Editing a minibinder against a DUF5615 domain-containing protein

The target was a DUF5615 domain-containing protein from the Patescibacteria group.

Target sequence: MTLFLLDENLSPHLAIWLRHLGYAAKVARETNLKGRSDEDVVRWAQKHKAVILTSDLDFGEFFYGKSLGAFGVIILRSRSQGIDSFKKILKTLHAGKVLKDKRLISSLLVADENNYRWRKFNIE

Starting binder: SLSEKEKKELKKEILELVAEIEKLRAEGKMDKYDQKYAEELIEIVYEPGVRKFLIELYDMIKELVDQVKKENANQ

Predicted complex (target, then binder):
């Protein structure tokens, strides 16, 4: 079962909602990542085979830059940045069974209210 | 699933944990990251529809209280 790690920018209500649906989800405060850098977050996710949930586009730069190796991240993009918009995105991913796909641990997913784009990590 | 009696008991326990958070904060025992996280959780306690998330909310608030106490008991 894939663990989702929510960064500090996301409301803990999203973690509550994911847990209610039966997913394993933690916020950064529930780990040793309080106040840590984005690089520390990636390394923690690699160690625990977790997928990062974030609204921070910098994780895309880490993914494409390949400086930290393979990791899994879903970047939630919303014009409002509100909890309802992020919930809608996650509901769509849940309904499409995306959140259960084991390939997420080595993928970059960028999602908004309408669609998502999926990129697998590769050495190229 | 929870009975109505169990929901009432769990909500009471959540409110007791909220009071404990406020006490810890007043005593200066919470850093800025914990205070921000606590505020976010407490907002959820008072949202309409919270009754369907009581178990998850209890677990997260309880963990926060336990971790704050553990950090302050650093011997």
């Amino acid at each position: 079962m894939t663990l989702f790690l929510l960064d500090e920018n996301l409301s803990p209500h999203l973690a509550i909602w994911l847990r209610h649906l039966g997913y394993a989800a933690k916020v950064a405060r529930e780990t040793n990542l309080k106040g840590r850098s984005d690089e520390d977050v990636v390394r923690w996710a690699q160690k625990h085979k977790a997928v990062i949930l974030t609204s921070d586009l910098d994780f895309g730069e880490f993914f494409y830059g390949k400086s930290l190796g393979a990791f899994g991240v879903i970047i939630l993009r919303s014009r409002s940045q509100g909890i309802d918009s992020f919930k809608k995105i996650l509901k769509t991913l849940h309904a499409g069974k995306v959140l259960k796909d084991k390939r997420l641990i080595s993928s970059l997913l960028v999602a908004d209210e309408n669609n998502y784009r999926w990129r697998k990590f590769n050495i190229e | 699933s929870l009975s109505e009696k169990e929901k009432k008991e769990l909500k009471k326990e959540i409110l007791e944990l909220v009071a404990e958070i406020e006490k810890l904060r007043a005593e200066g025992k919470m850093d800025k990251y914990d205070q921000k996280y606590a505020e976010e959780l407490i907002e959820i306690v008072y949202e309409p529809g919270v009754r369907k998330f009581l178990i998850e909310l209890y677990d997260m608030i309880k963990e926060l209280v336990d971790q704050v106490k553990k950090e302050n008991a650093n011997q």

All structures and outcomes here were computed, and none was measured by experiment.

Candidate 1. Y to Q at position 33, K to L at 36 and L to A at 41, all in helix 2, scored far below the starting design. No reliable binding arrangement emerged. Y33 had rested against target K34 and G35, L41 against target P12, and K36 had grazed target E8. Losing the ring and shortening the leucine probably removed useful packing, though the effects were not separated.

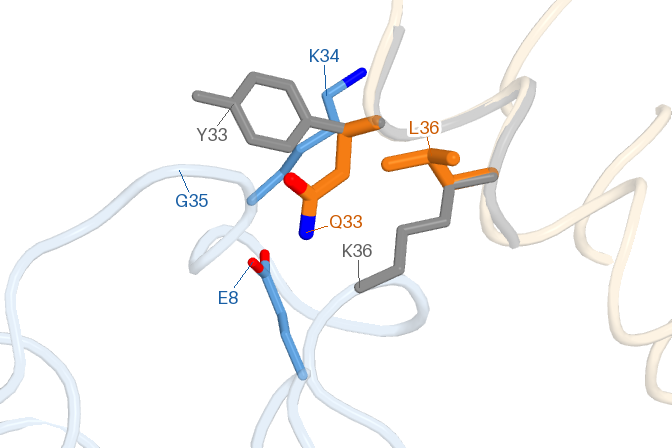
Y to Q at 33 and K to L at 36, overlaid on the earlier pose near target E8, K34 and G35, with old side chains gray, new ones orange and target residues blue. Each close-up shows one of several predicted models, with close polar atoms joined by dashes; the text counts only contacts that most of the models share.

Candidate 2. With I to H at position 44 (helix 2), F to N at 53 and Q to D at 67 (both helix 3), the modelled interface deteriorated sharply. Its placement became uncertain. I44 had covered target P12, H13 and I16, and F53 target I16, W17 and H20, while Q67 only brushed target R29. Polar replacements plausibly suited that largely nonpolar patch poorly.

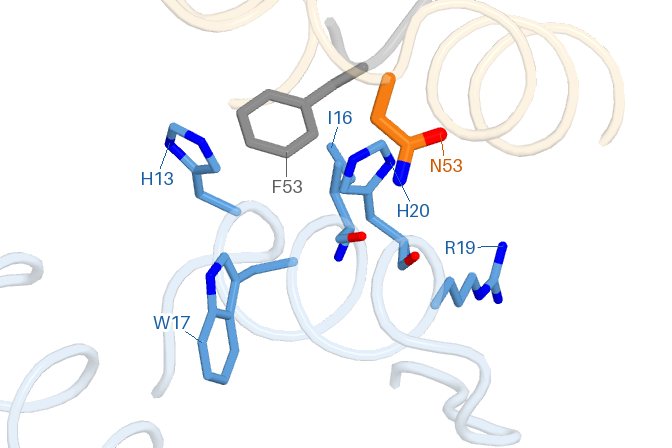
F to N at 53, overlaid on the earlier pose beside target H13, I16, W17, R19 and H20.

Candidate 3. I to P at position 55 and Q to I at 67, both in helix 3, were together predicted to stabilize the complex, giving a new working design. Position 55 stayed clear of the target, and I67 still only brushed target R29. Elsewhere, Y33 gained packing on target R29 and M60 on target A15. D34 and L64 stopped packing on that arginine, and E71 lost its salt bridge to target K34. Proline usually disrupts helices, so a small repositioning may have been responsible.

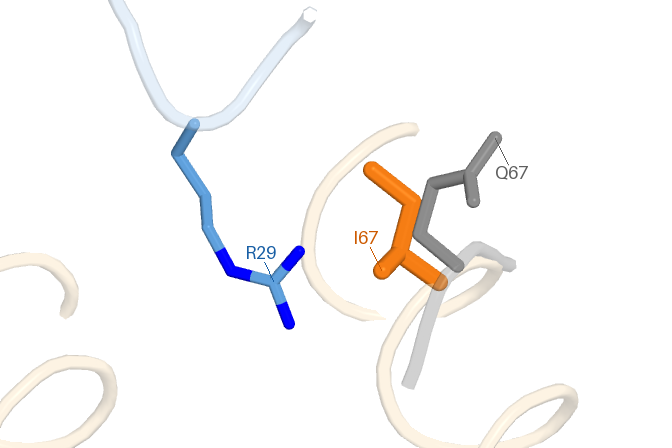
Q to I at 67 beside target R29.

Candidate 4. K to E at position 52, E to N at 63 and K to E at 70, all in helix 3, were far inferior by the score. The binder could not be placed confidently. K52 had hydrogen-bonded to target H20 through backbone, E63 had skimmed target E30, and K70 had no lasting contact. These sparse contacts did not explain the drop.

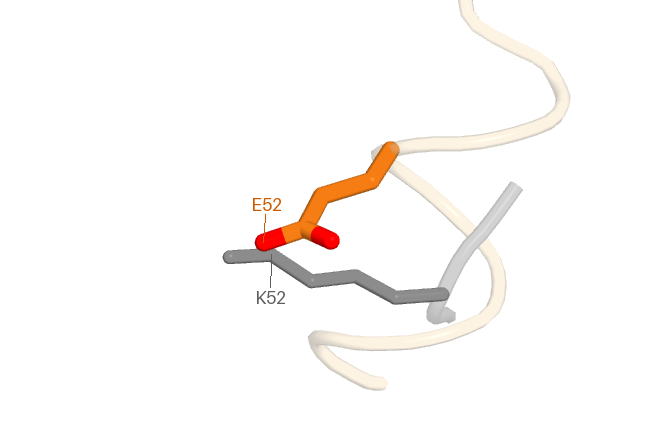
K to E at 52, overlaid on the earlier pose, with no target residue close enough to draw.

Candidate 5. E to N at position 63 alone was computed to be strongly unfavorable. Again no dependable pose emerged, so this edit sufficed to reproduce the preceding drop. Removing a negative charge near target E30 would ordinarily seem harmless, and that faint contact offered no explanation.

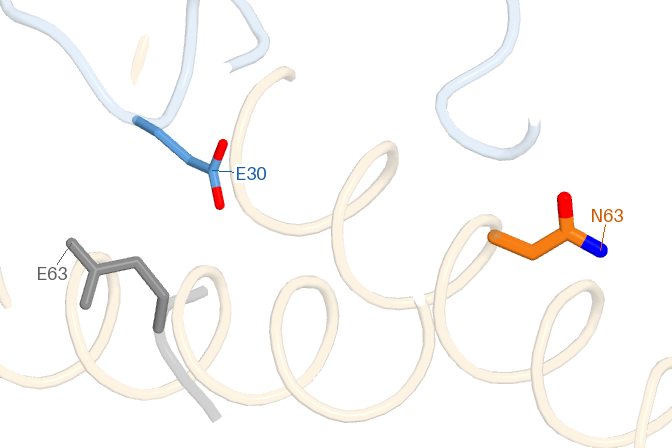
E to N at 63, overlaid on the earlier pose near target E30.

Candidate 6. L to D at position 41, I to L at 44 and E to D at 56 scored far below the working design. The docking was unreliable. In helix 2, position 41 put a charge where leucine had met target P12, and 44 changed its branching. In helix 3, the shorter D56 may have fallen short of target I16, R19 and H20, against which E56 had lain. Any of these could have contributed.

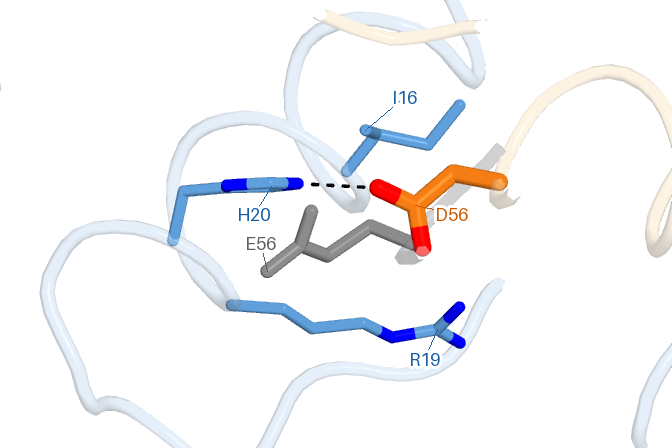
E to D at 56 beside target I16, R19 and H20.

Candidate 7. F to L at position 53 and E to I at 71, in helix 3, were predicted to destabilize the complex greatly. L53 kept target I16 and H20 but no longer reached W17, and uncharged I71 lost the salt bridge to target R29. M60 also left target V27, while E63 paired with target R19 but approached the like-charged E30. Both the missing ring and the missing charge were plausible causes.

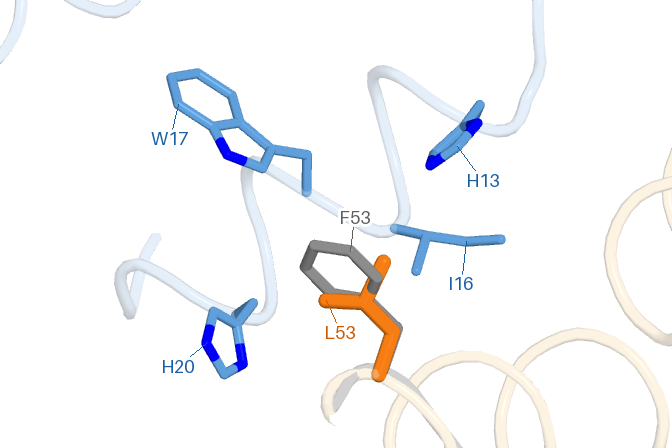
F to L at 53 beside target H13, I16, W17 and H20.

Candidate 8. After Y to F at position 33 and E to R at 40, in helix 2, the modelled interface deteriorated severely. No pose was trustworthy. Y33 had packed against target E8, R29 and K34, and phenylalanine lacked its hydrogen-bonding hydroxyl. E40 had lain against target P12, and arginine reversed its charge in the neighborhood of target R29, possibly adding repulsion.

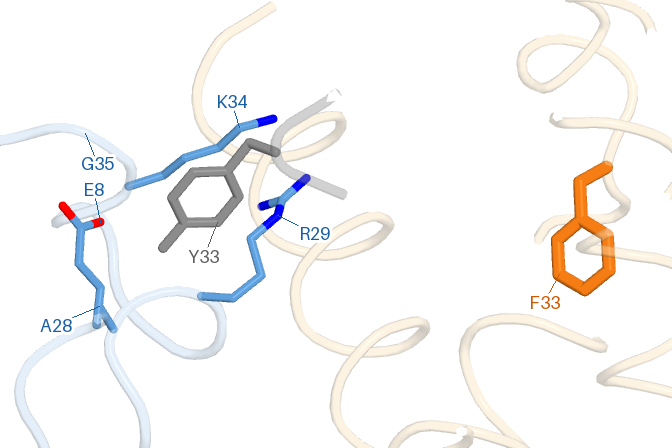
Y to F at 33, overlaid on the earlier pose near target E8, A28, R29, K34 and G35.

Candidate 9. L to E at position 41, F to V at 53 and M to A at 60 proved far inferior by the score. The arrangement of the complex became doubtful. M60, in helix 3, had spanned target A15, I16, R19 and V27, a reach alanine could not match. With a smaller residue at 53 and a charge facing target P12, the combination probably stripped away much nonpolar packing.

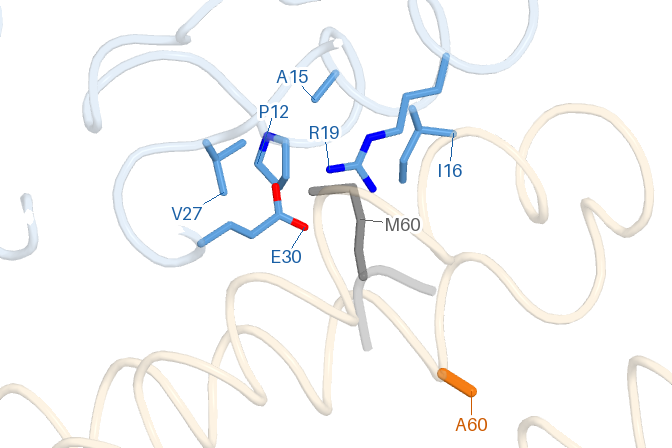
M to A at 60, overlaid on the earlier pose near target P12, A15, I16, R19, V27 and E30.

Candidate 10. R to K at position 25, in helix 1, left the score essentially unchanged and was not kept. Both residues were positive, and neither held contact with the target. I67 gained packing on target R29 without evident benefit.

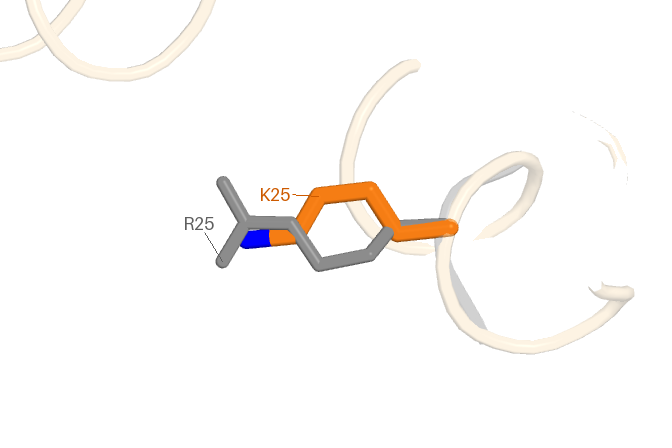
R to K at 25, with no target residue close enough to draw.

Candidate 11. E to N at position 40 was computed to be highly unfavorable. The binder lost its well-defined placement. This isolated edit suggested that glutamate's length against target P12, its charge near target R29, or both mattered. Arginine in candidate 8 had likewise lacked that negative charge.

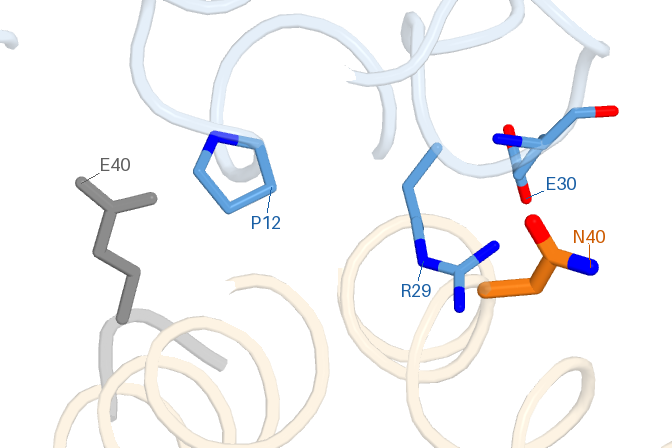
E to N at 40, overlaid on the earlier pose near target P12, R29 and E30.

Candidate 12. E to D at position 47, F to L at 53 and D to W at 59 scored far below the working design. In the loop before helix 3, the shorter D47 lost the hydrogen bond to target H13. L53 again missed target W17, and W59 made no lasting contact where aspartate had grazed target R19. Y33 also slipped off target R29. The repeated loss at W17 pointed toward position 53, without isolating it.

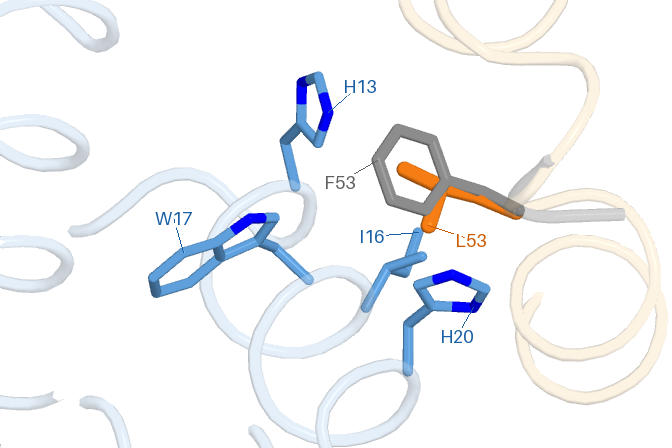
F to L at 53 with target H13, I16, W17 and H20.

Candidate 13. With R to E at position 51, in helix 3, the modelled interface improved, and this became the working design. Neither residue held contact with the target. I67 gained packing on target R29, but that had brought no benefit in candidate 10. An indirect effect of charge, perhaps on the start of the helix, was possible.

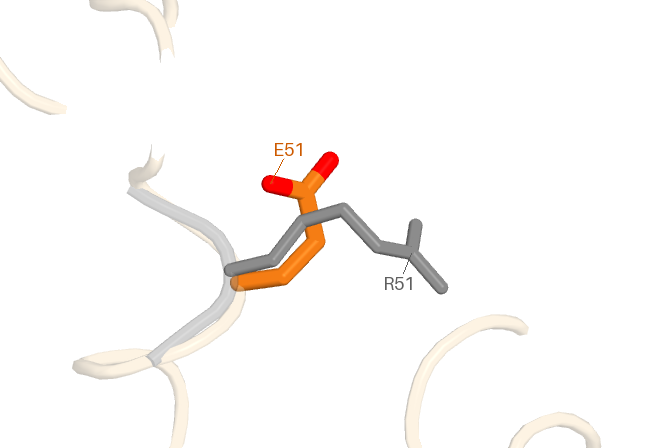
R to E at 51, with no target residue close enough to draw.

Candidate 14. K to E at position 52 scored level with the working design and was not adopted. The backbone hydrogen bond to target H20 survived, consistent with a contact that did not depend on this side chain.

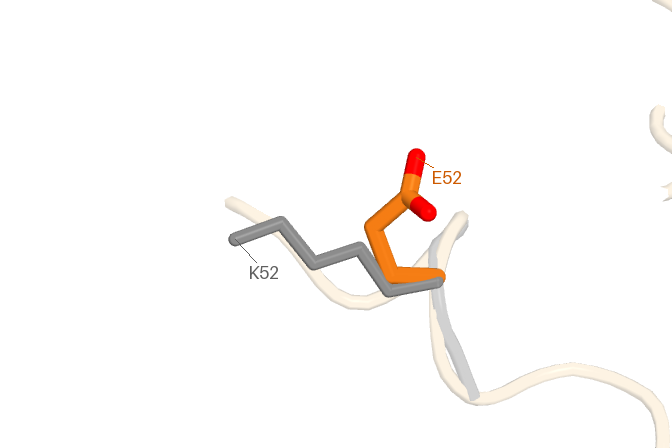
K to E at 52, with no target residue near enough to show.

Candidate 15. E to D at position 39 (helix 2), E to N at 63 and K to E at 70 were together superior by the score and were carried forward. Positions 39 and 70 stayed off the target, N63 still skimmed target E30, and I67 lost its packing on target R29. The contacts did not explain the gain. Candidate 4 had also contained N63 and E70, so their effect evidently depended on the surrounding sequence.

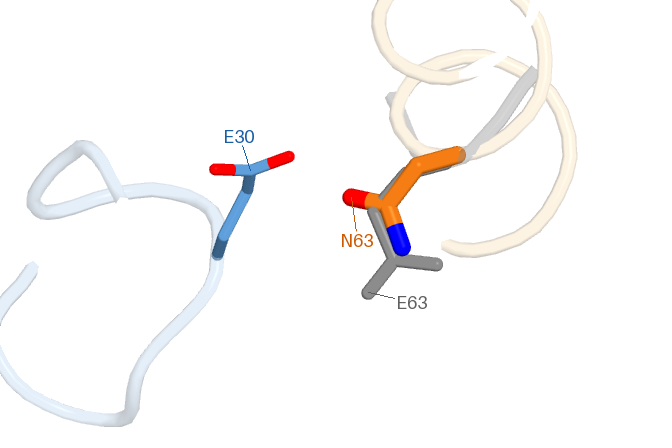
E to N at 63 beside target E30.

Candidate 16. R to K at position 25, F to P at 53 and N to E at 63 were predicted to destabilize the complex severely. No credible pose remained. K25 had been neutral earlier, and E63 had been present in previous working designs. Suspicion therefore fell on P53, which removed the ring from target I16, W17 and H20 and could distort helix 3.

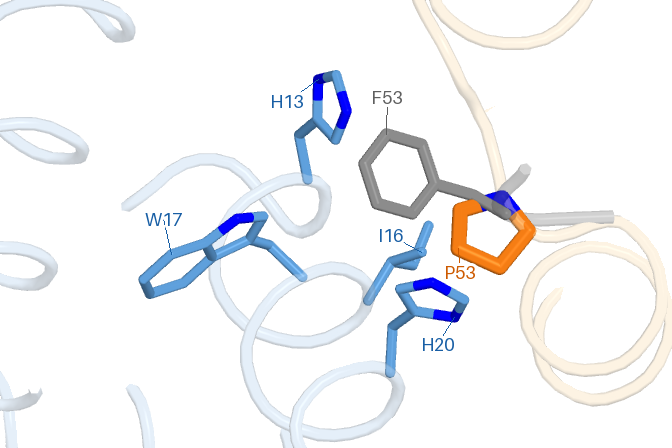
F to P at 53 beside target H13, I16, W17 and H20.

Candidate 17. E to Q at position 71 scored far below the working design. Glutamine lost the salt bridge to target R29 and merely brushed target K34. Y33 also lost its hydrogen bond to target E8, and L57 its packing on target I16. Since glutamine is about the size of glutamate, the charge was probably what mattered, in agreement with candidate 7.

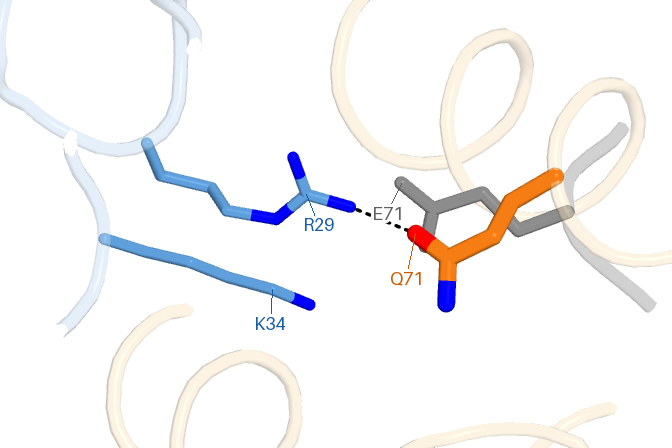
E to Q at 71 beside target R29 and K34.

Candidate 15 was the best overall, scoring far above the start with a confidently predicted interface. It carried D39, E51, P55, N63, I67 and E70.

Final binder: SLSEKEKKELKKEILELVAEIEKLRAEGKMDKYDQKYADELIEIVYEPGVEKFLPELYDMIKNLVDIVKEENANQ

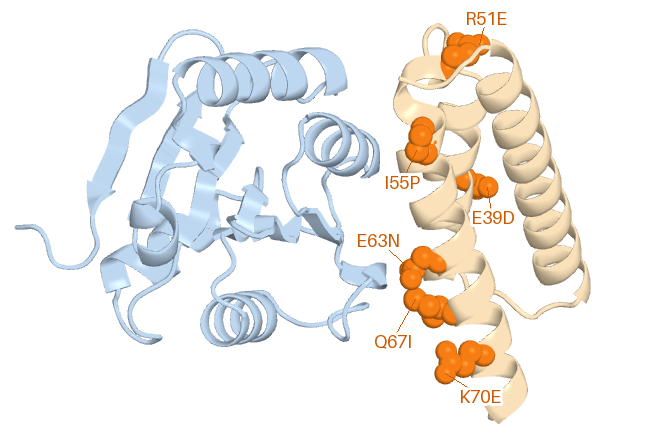
The final complex, with the target pale blue, the binder pale orange and side chains that differ from the start as orange spheres.

The predictions favored nonpolar cover for target P12, I16, W17 and V27, supplied by binder Y37, L41, I44, F53, L57 and M60. Every candidate replacing F53 fared much worse, although each carried other edits. They also favored acidic partners for target R29 and K34, supplied by binder D31, D34 and E71, with Y33 packing alongside and hydrogen-bonding to target E8. Binder E47 and E56 had the reach to hydrogen-bond to target H13 and H20.

Single edits argued most clearly for keeping glutamate at binder positions 40 and 71. Combined edits argued against shrinking the nonpolar side chains, making them polar or shortening the hydrogen-bonding glutamates. The predicted gains came from positions with little or no target contact, and position 63 showed that such edits needed judging within the full sequence.